The target is Alpha N-terminal protein methyltransferase 1 from Schizosaccharomyces pombe.

Target sequence: MDPEKFYSDAIDYWNGVQPTVDGMLGGLGTGRIPQTDVVGSRTFLNRLNYRIGKIENLVAADCGAGIGRVTENVLLKIASHVDLVEPVENFISTAKKQLATKPCSFINVGLQNWTPEKNRYGLIWNQWCLSHLTDEDLIAYLSRCCEAIQEKGVICVKENVSSFEDTFDPIDSSVTRCEQSLKSLFKKANLVVVAETLQHGFPEELFPVKMYALVPHSS

Starting nanobody, numbered sequentially along the chain: EVQLVESGGGVVQPGRSLRLSCAASGFTISDYEMHWVRQAPGKGLEWIGNIEYSGGTNYNPSLKSLVTISRDDSTNTLYLQMNSLRAEDTAIYYCARLGIIGLLKRKERDYWGKGTLVTVSS

Predicted complex (target, then binder):
Amino acid sequence: MDPEKFYSDAIDYWNGVQPTVDGMLGGLGTGRIPQTDVVGSRTFLNRLNYRIGKIENLVAADCGAGIGRVTENVLLKIASHVDLVEPVENFISTAKKQLATKPCSFINVGLQNWTPEKNRYGLIWNQWCLSHLTDEDLIAYLSRCCEAIQEKGVICVKENVSSFEDTFDPIDSSVTRCEQSLKSLFKKANLVVVAETLQHGFPEELFPVKMYALVPHSS
Amino acid sequence: EVQLVESGGGVVQPGRSLRLSCAASGFTISDYEMHWVRQAPGKGLEWIGNIEYSGGTNYNPSLKSLVTISRDDSTNTLYLQMNSLRAEDTAIYYCARLGIIGLLKRKERDYWGKGTLVTVSS
Repeated sequence: MDPEKFYSDAIDYWNGVQPTVDGMLGGLGTGRIPQTDVVGSRTFLNRLNYRIGKIENLVAADCGAGIGRVTENVLLKIASHVDLVEPVENFISTAKKQLATKPCSFINVGLQNWTPEKNRYGLIWNQWCLSHLTDEDLIAYLSRCCEAIQEKGVICVKENVSSFEDTFDPIDSSVTRCEQSLKSLFKKANLVVVAETLQHGFPEELFPVKMYALVPHSS
Repeated sequence: EVQLVESGGGVVQPGRSLRLSCAASGFTISDYEMHWVRQAPGKGLEWIGNIEYSGGTNYNPSLKSLVTISRDDSTNTLYLQMNSLRAEDTAIYYCARLGIIGLLKRKERDYWGKGTLVTVSS
């Protein structure tokens, strides 16, 4: 796999997608999926209050933020400030307009090239974006996230999970990982799973979407 | 059971227009996100665009002004209208039912047509 082509093909695909909830969700954005997703995420975050609920003026990162839907509906409910990280210009420009009056910062960069500020975040939220990282870059990125979270902070992953083996999709240039592969990569980044759950309420024909809460092994 | 059959390809002169068709059977196309993809000689796959099950369309930015995707639900047929054709548009054109639904993924395998060849030549 040529990493340069892998990344550029993904950007080319997403550059063609309309910067709307429906565009991001392939036409399923006008139904129940967006709200079901938000409820699932909020419920999962409630389980983490024993850690992140103790952080005053919590700063969160929305990684692979797209147009900022998760920031608006999930992260701003618990964070004093959200940094949105998104490589697609049309998406982050849309997020800037949508969140113009909110306590947000906007970083137009791919996660493989992002160096987060050390000890800044109480929550780093990675939703539907890690499929666009090579295994090597994902391990390196998650290792940088370990340095970026505060002592009681949490790194969260919400992703499609394939059945038995990783699947590459050449059209959007993504890898859908099976759960065994994801957990192996978390371990290689020196991360421990402290909570995990399935997103309920999604159509059965979709790959499962799982949420993981991760902390550094020495925590 | 699931079949996709492209038609309408052939030799055309530069600057002309061409409409490709993709006849679908074994499923209802309006229930799925449908894609057009092409492969030029010696090149990789190039995404042209899609039509979402809700009817919205998305296009490769380099092709956006030259192509239009539509469907006719009554005939279960997907269309690709191509205008102002250039020599670099010579390729095999495929319609596909992919497991890609924006950020979401279906469990089902991808289904591809056999493709239709378009040659743009003076």

All structures and binding effects described here are computed, not measured.

Problem: How does predicted affinity change with E52->Y in the binder's CDR2?

Solution: Predicted affinity rises, and this variant becomes the running best. E52 lies against target G26 and G27, with its negative charge near target D22. Tyrosine keeps the glycine contacts without that charge, so the gain may come from replacing a repelled side chain with a broad ring suited to exposed backbone. Elsewhere, binder L45 reaches target I171 and binder Y53 gains a hydrogen bond to G27, while binder S54 loses its bond to D22.

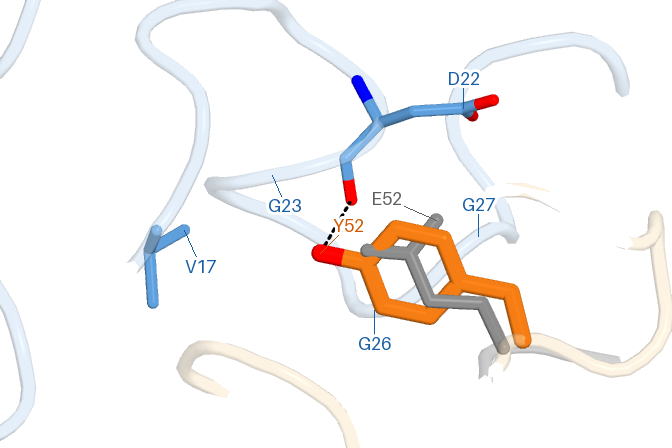
E52->Y near target D22, G26 and G27, with the old side chain gray, the new one orange and target residues blue. These views use one predicted model apiece and draw its polar contacts as dashes; the discussion ignores those that don't recur across predictions.

Problem: Does predicted binding rise after T57->S in CDR2 together with L103->Y and K105->I in CDR3?

Solution: No, it is predicted to fall, and the running best stays. Isoleucine keeps the backbone bond to target F207 but gives up lysine's salt bridges to target D169 and D172 and its hydrogen bond to S174. Y103 meets target W14, M24 and W128 as leucine does, and S57 makes a backbone hydrogen bond to target Q18. Losing the positive charge is a likely cause, though the variant isolates no single mutation.

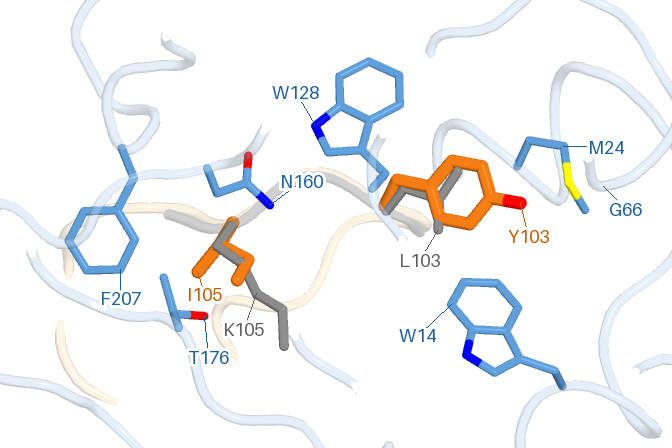
L103->Y and K105->I with target W14, M24, W128, N160, T176 and F207.

Problem: Should Y52->H in CDR2 go into the affinity-maturation round?

Solution: No; it seems to undermine predicted binding, so Y52 stays. Both rings rest on target G26 and G27, and the small shifts elsewhere do not explain the drop. The smaller histidine may cover this stretch of backbone less well.

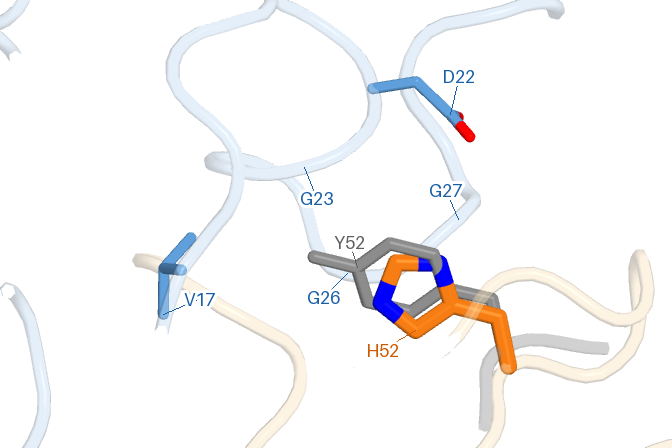
Y52->H beside target D22, G26 and G27.

Problem: What happens to predicted affinity with Y53->P in CDR2?

Solution: Predicted affinity rises, and P53 joins Y52 in the running best. Tyrosine leans on target G27 and L28 and hydrogen-bonds to the G27 backbone, whereas proline makes no lasting contact with the target. The contacts therefore do not account for the gain. Proline restricts the backbone and might hold the loop in a favorable shape.

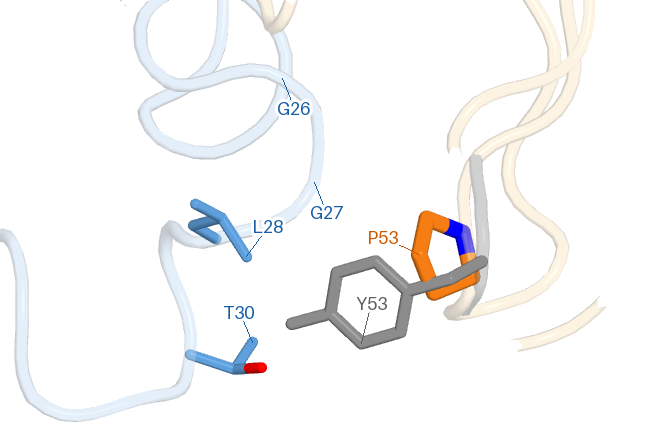
Y53->P near target G26, G27, L28 and T30.

Problem: Is binding predicted to rise after I29->F in CDR1 with I101->L and R106->L in CDR3?

Solution: Yes, predicted binding rises, and all three mutations enter the running best. Binder position 29 has no steady contact with the target before or after. At 101, packing against target G26 and L28 gives way to a hydrogen bond between the binder's backbone and that of G26. L106 lies against target E205, replacing arginine's salt bridge. The new backbone bond may help, but the mutations arrive together and none can take the credit.

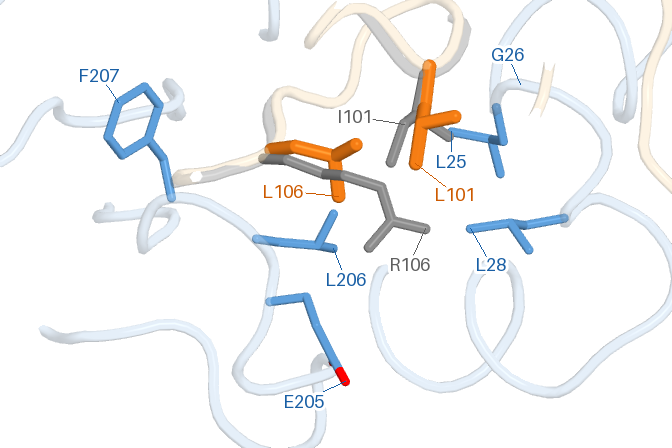
I101->L and R106->L with target G26, L28 and E205.

Problem: Does S54->N in CDR2 belong in the affinity-maturation round?

Solution: It is optional; predicted binding seems unaffected, and the running best keeps S54. Serine has no regular partner on the target here, while asparagine reaches target D22 with a hydrogen bond. Such a bond may only repay the cost of taking both groups away from water.

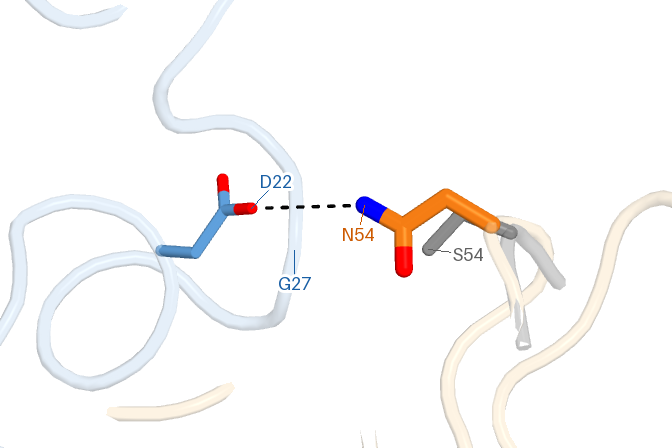
S54->N near target D22 and G27.

Problem: How does predicted affinity respond to L106->V in CDR3?

Solution: Predicted affinity falls, so L106 is retained. Leucine sits against target E205, whereas valine only grazes target E205, L206 and F207. Valine is shorter and branches closer to the backbone, which suggests that this position needs reach more than hydrophobicity alone.

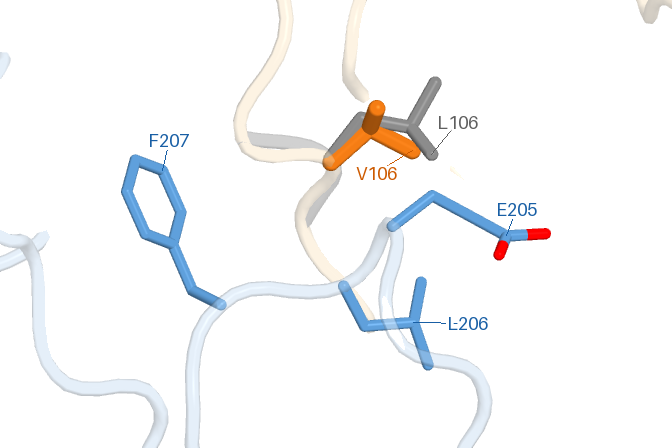
L106->V beside target E205, L206 and F207.

Problem: Does modelled binding rise after E108->D in CDR3?

Solution: No, modelled binding stays flat, and E108 remains. Neither acidic residue keeps contact with the target, so shortening the side chain while preserving its charge probably leaves the interface much as it is.

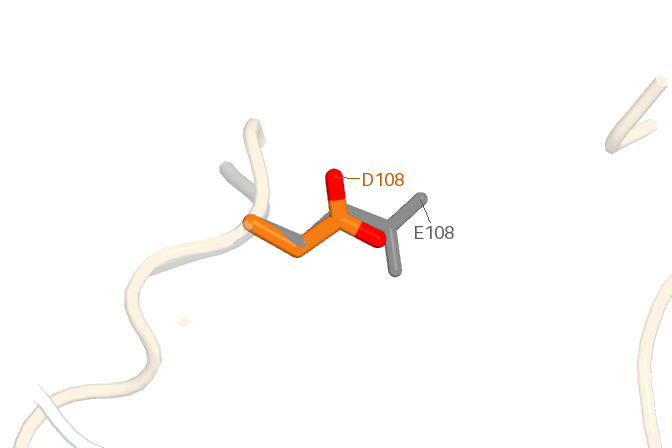
E108->D, with no target residue close enough to be drawn.

Problem: Should S54->N and G56->N in CDR2, plus R109->K in CDR3, go into the affinity-maturation round?

Solution: No; together they seem to weaken predicted binding, and none is carried forward. R109 lies along target T167 and F207 and forms a salt bridge with target D169. Lysine holds none of these contacts, although binder K107 gains a salt bridge to target E204. N54 only brushes target D22, and position 56 makes no stable contact with either residue type. The lost arginine contacts could matter, as could replacing a glycine, which permits unusual backbone angles. This variant cannot separate the two.

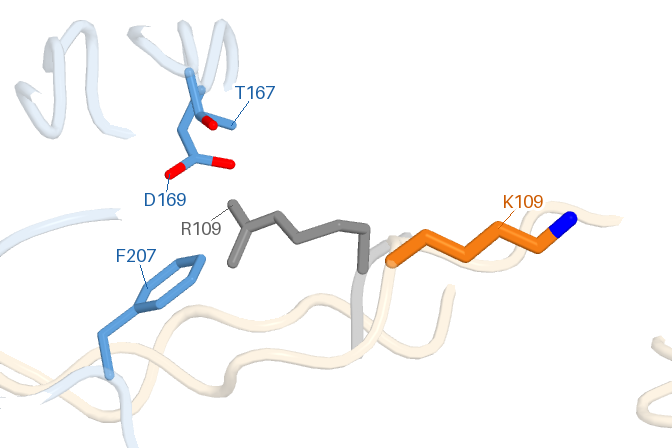
R109->K with target T167, D169 and F207.

Problem: What change in predicted affinity follows L106->R in CDR3?

Solution: Predicted affinity holds steady, and the running best keeps leucine. Arginine restores the salt bridge to target E205 in place of leucine's packing, while binder L104 and K107 pick up target F202 and E204 respectively. Either way of reaching E205 appears adequate. The earlier gain that included R106->L therefore probably owes more to I29->F, I101->L or both.

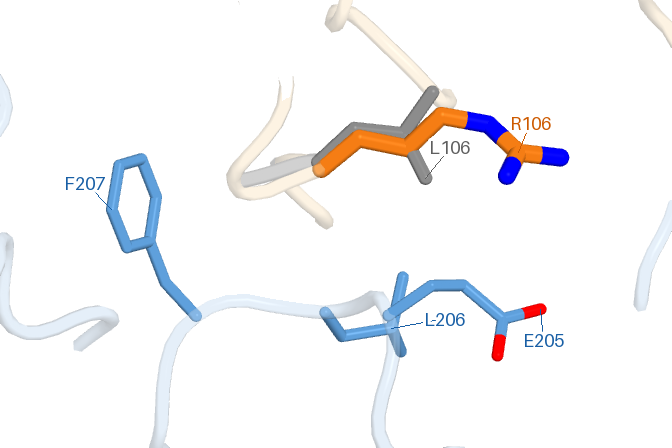
L106->R beside target E205, L206 and F207.

Problem: Does predicted binding rise after R109->K alone in CDR3?

Solution: No, it is predicted to stay level, and R109 is kept. Lysine again loses the contacts with target T167, D169 and F207, so these seem dispensable. Since S54->N is also neutral alone, the decline when both accompany G56->N points to that glycine mutation or to an effect of the combination.

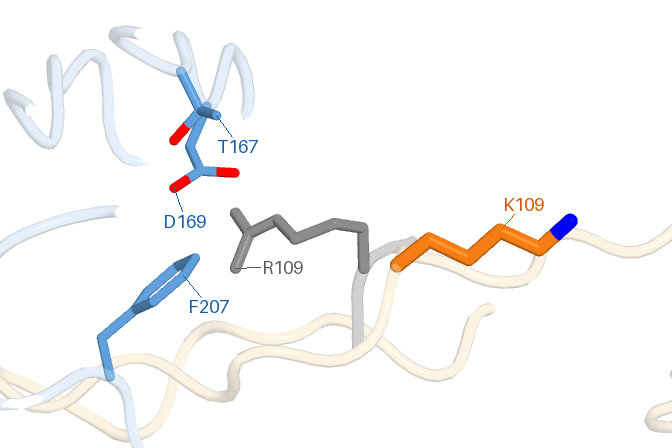
R109->K near target T167, D169 and F207.

Problem: Is I100->H in CDR3 one to take into affinity maturation?

Solution: No; it appears to reduce predicted binding, and I100 stays. Isoleucine rests against target D169 and D172. Histidine hydrogen-bonds to target Y13 and D169 and touches I171 and D172, but binder L101 loses its backbone bond to target G26, and binder L45 loses I171. The polar ring may unsettle its neighbors by more than its new bonds are worth.

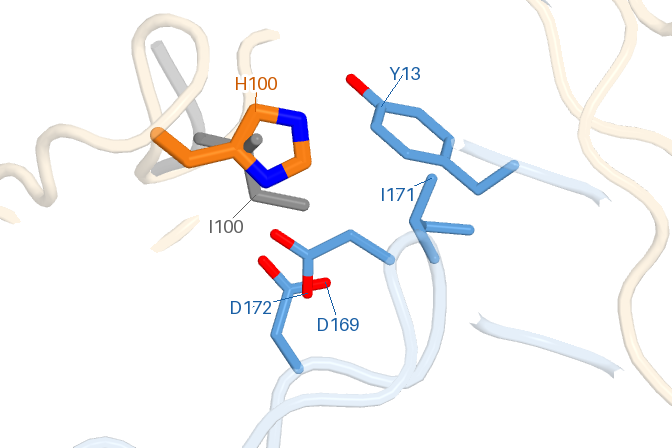
I100->H among target Y13, D169, I171 and D172.

Problem: How does predicted affinity change with Y52->L in CDR2 plus I100->Y and L106->A in CDR3?

Solution: Predicted affinity falls sharply, leaving the running best unchanged. L52 still covers target G26 and G27 but lacks the hydrogen bond that Y52 now makes to the target's D22 backbone. Y100 hydrogen-bonds to target Y13 and D172 while giving up the contact with D169, and A106 scarcely reaches target E205. In the binder's framework, V37 and L45 lose target I171, and W47 loses target G16. The blame cannot be divided, though a ring at 100 again coincides with lost framework packing.

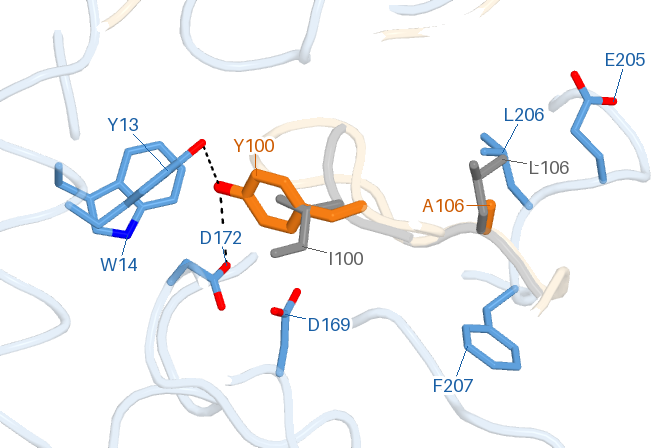
I100->Y and L106->A with target Y13, D169, D172 and E205.

Problem: Does computed binding rise after L98->M in CDR3?

Solution: No, computed binding falls steeply, so L98 stays. Both side chains touch target I171, but with methionine the binder's framework residues L45 and W112 no longer do. Branched leucine may organize the hydrophobic cluster around I171 in a way that the longer, more flexible methionine cannot.

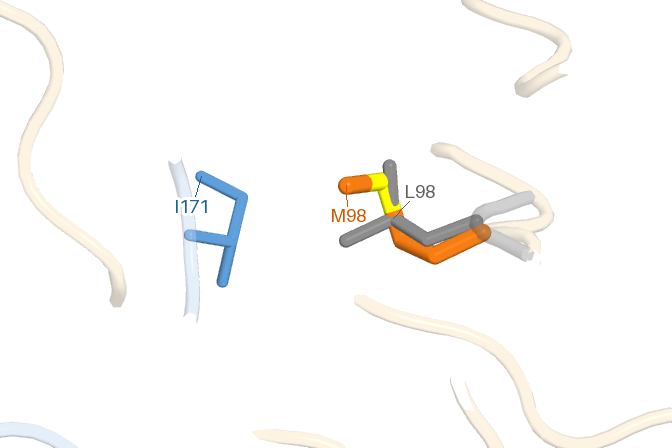
L98->M beside target I171.

The overall best design carries I29->F, E52->Y, Y53->P, I101->L and R106->L. It is predicted to bind far better than the starting nanobody, and its interface is modelled with confidence.

Final sequence: EVQLVESGGGVVQPGRSLRLSCAASGFTFSDYEMHWVRQAPGKGLEWIGNIYPSGGTNYNPSLKSLVTISRDDSTNTLYLQMNSLRAEDTAIYYCARLGILGLLKLKERDYWGKGTLVTVSS

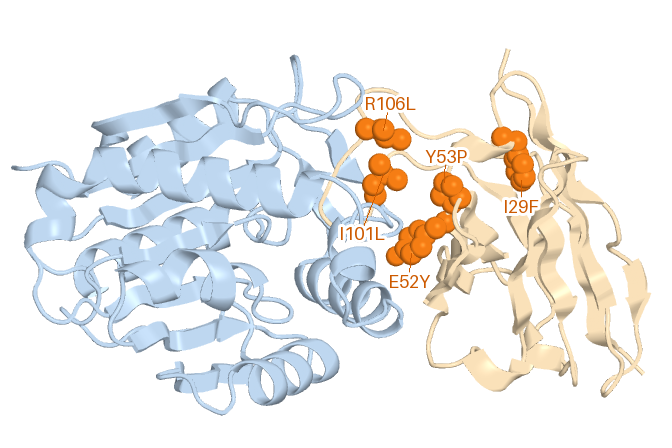
The whole final complex, with the target pale blue, the binder pale orange and the side chains that differ from the start as orange spheres.

The predictions favor a binder that surrounds target I171 with hydrophobic side chains: V37, L45, W47, W112 and leucine at 98. Nearby, they prefer isoleucine to histidine at 100. Further along CDR3, L103 and L104 cover target W14, M24, L25, W128 and L206, and K105 supplies a positive charge for target D169 and D172. Backbone hydrogen bonds from binder 101, 103, 105 and 107 tie this loop to the target. Position 106 appears to need a side chain long enough to reach target E205, with leucine and arginine serving about equally.

In CDR2, the predictions favor tyrosine at 52 over target G26 and G27, with proline at 53, while binder N58 and Y59 hold the target backbone at Q18 and G16. The conservative single mutations at binder 54, 108 and 109 make little predicted difference. The predictions argue against glutamate or histidine at 52, methionine at 98, polar rings at 100 and short side chains at 106. With less certainty, because the evidence comes from combined mutations, they also discourage removing the charge at 105 or the glycine at 56.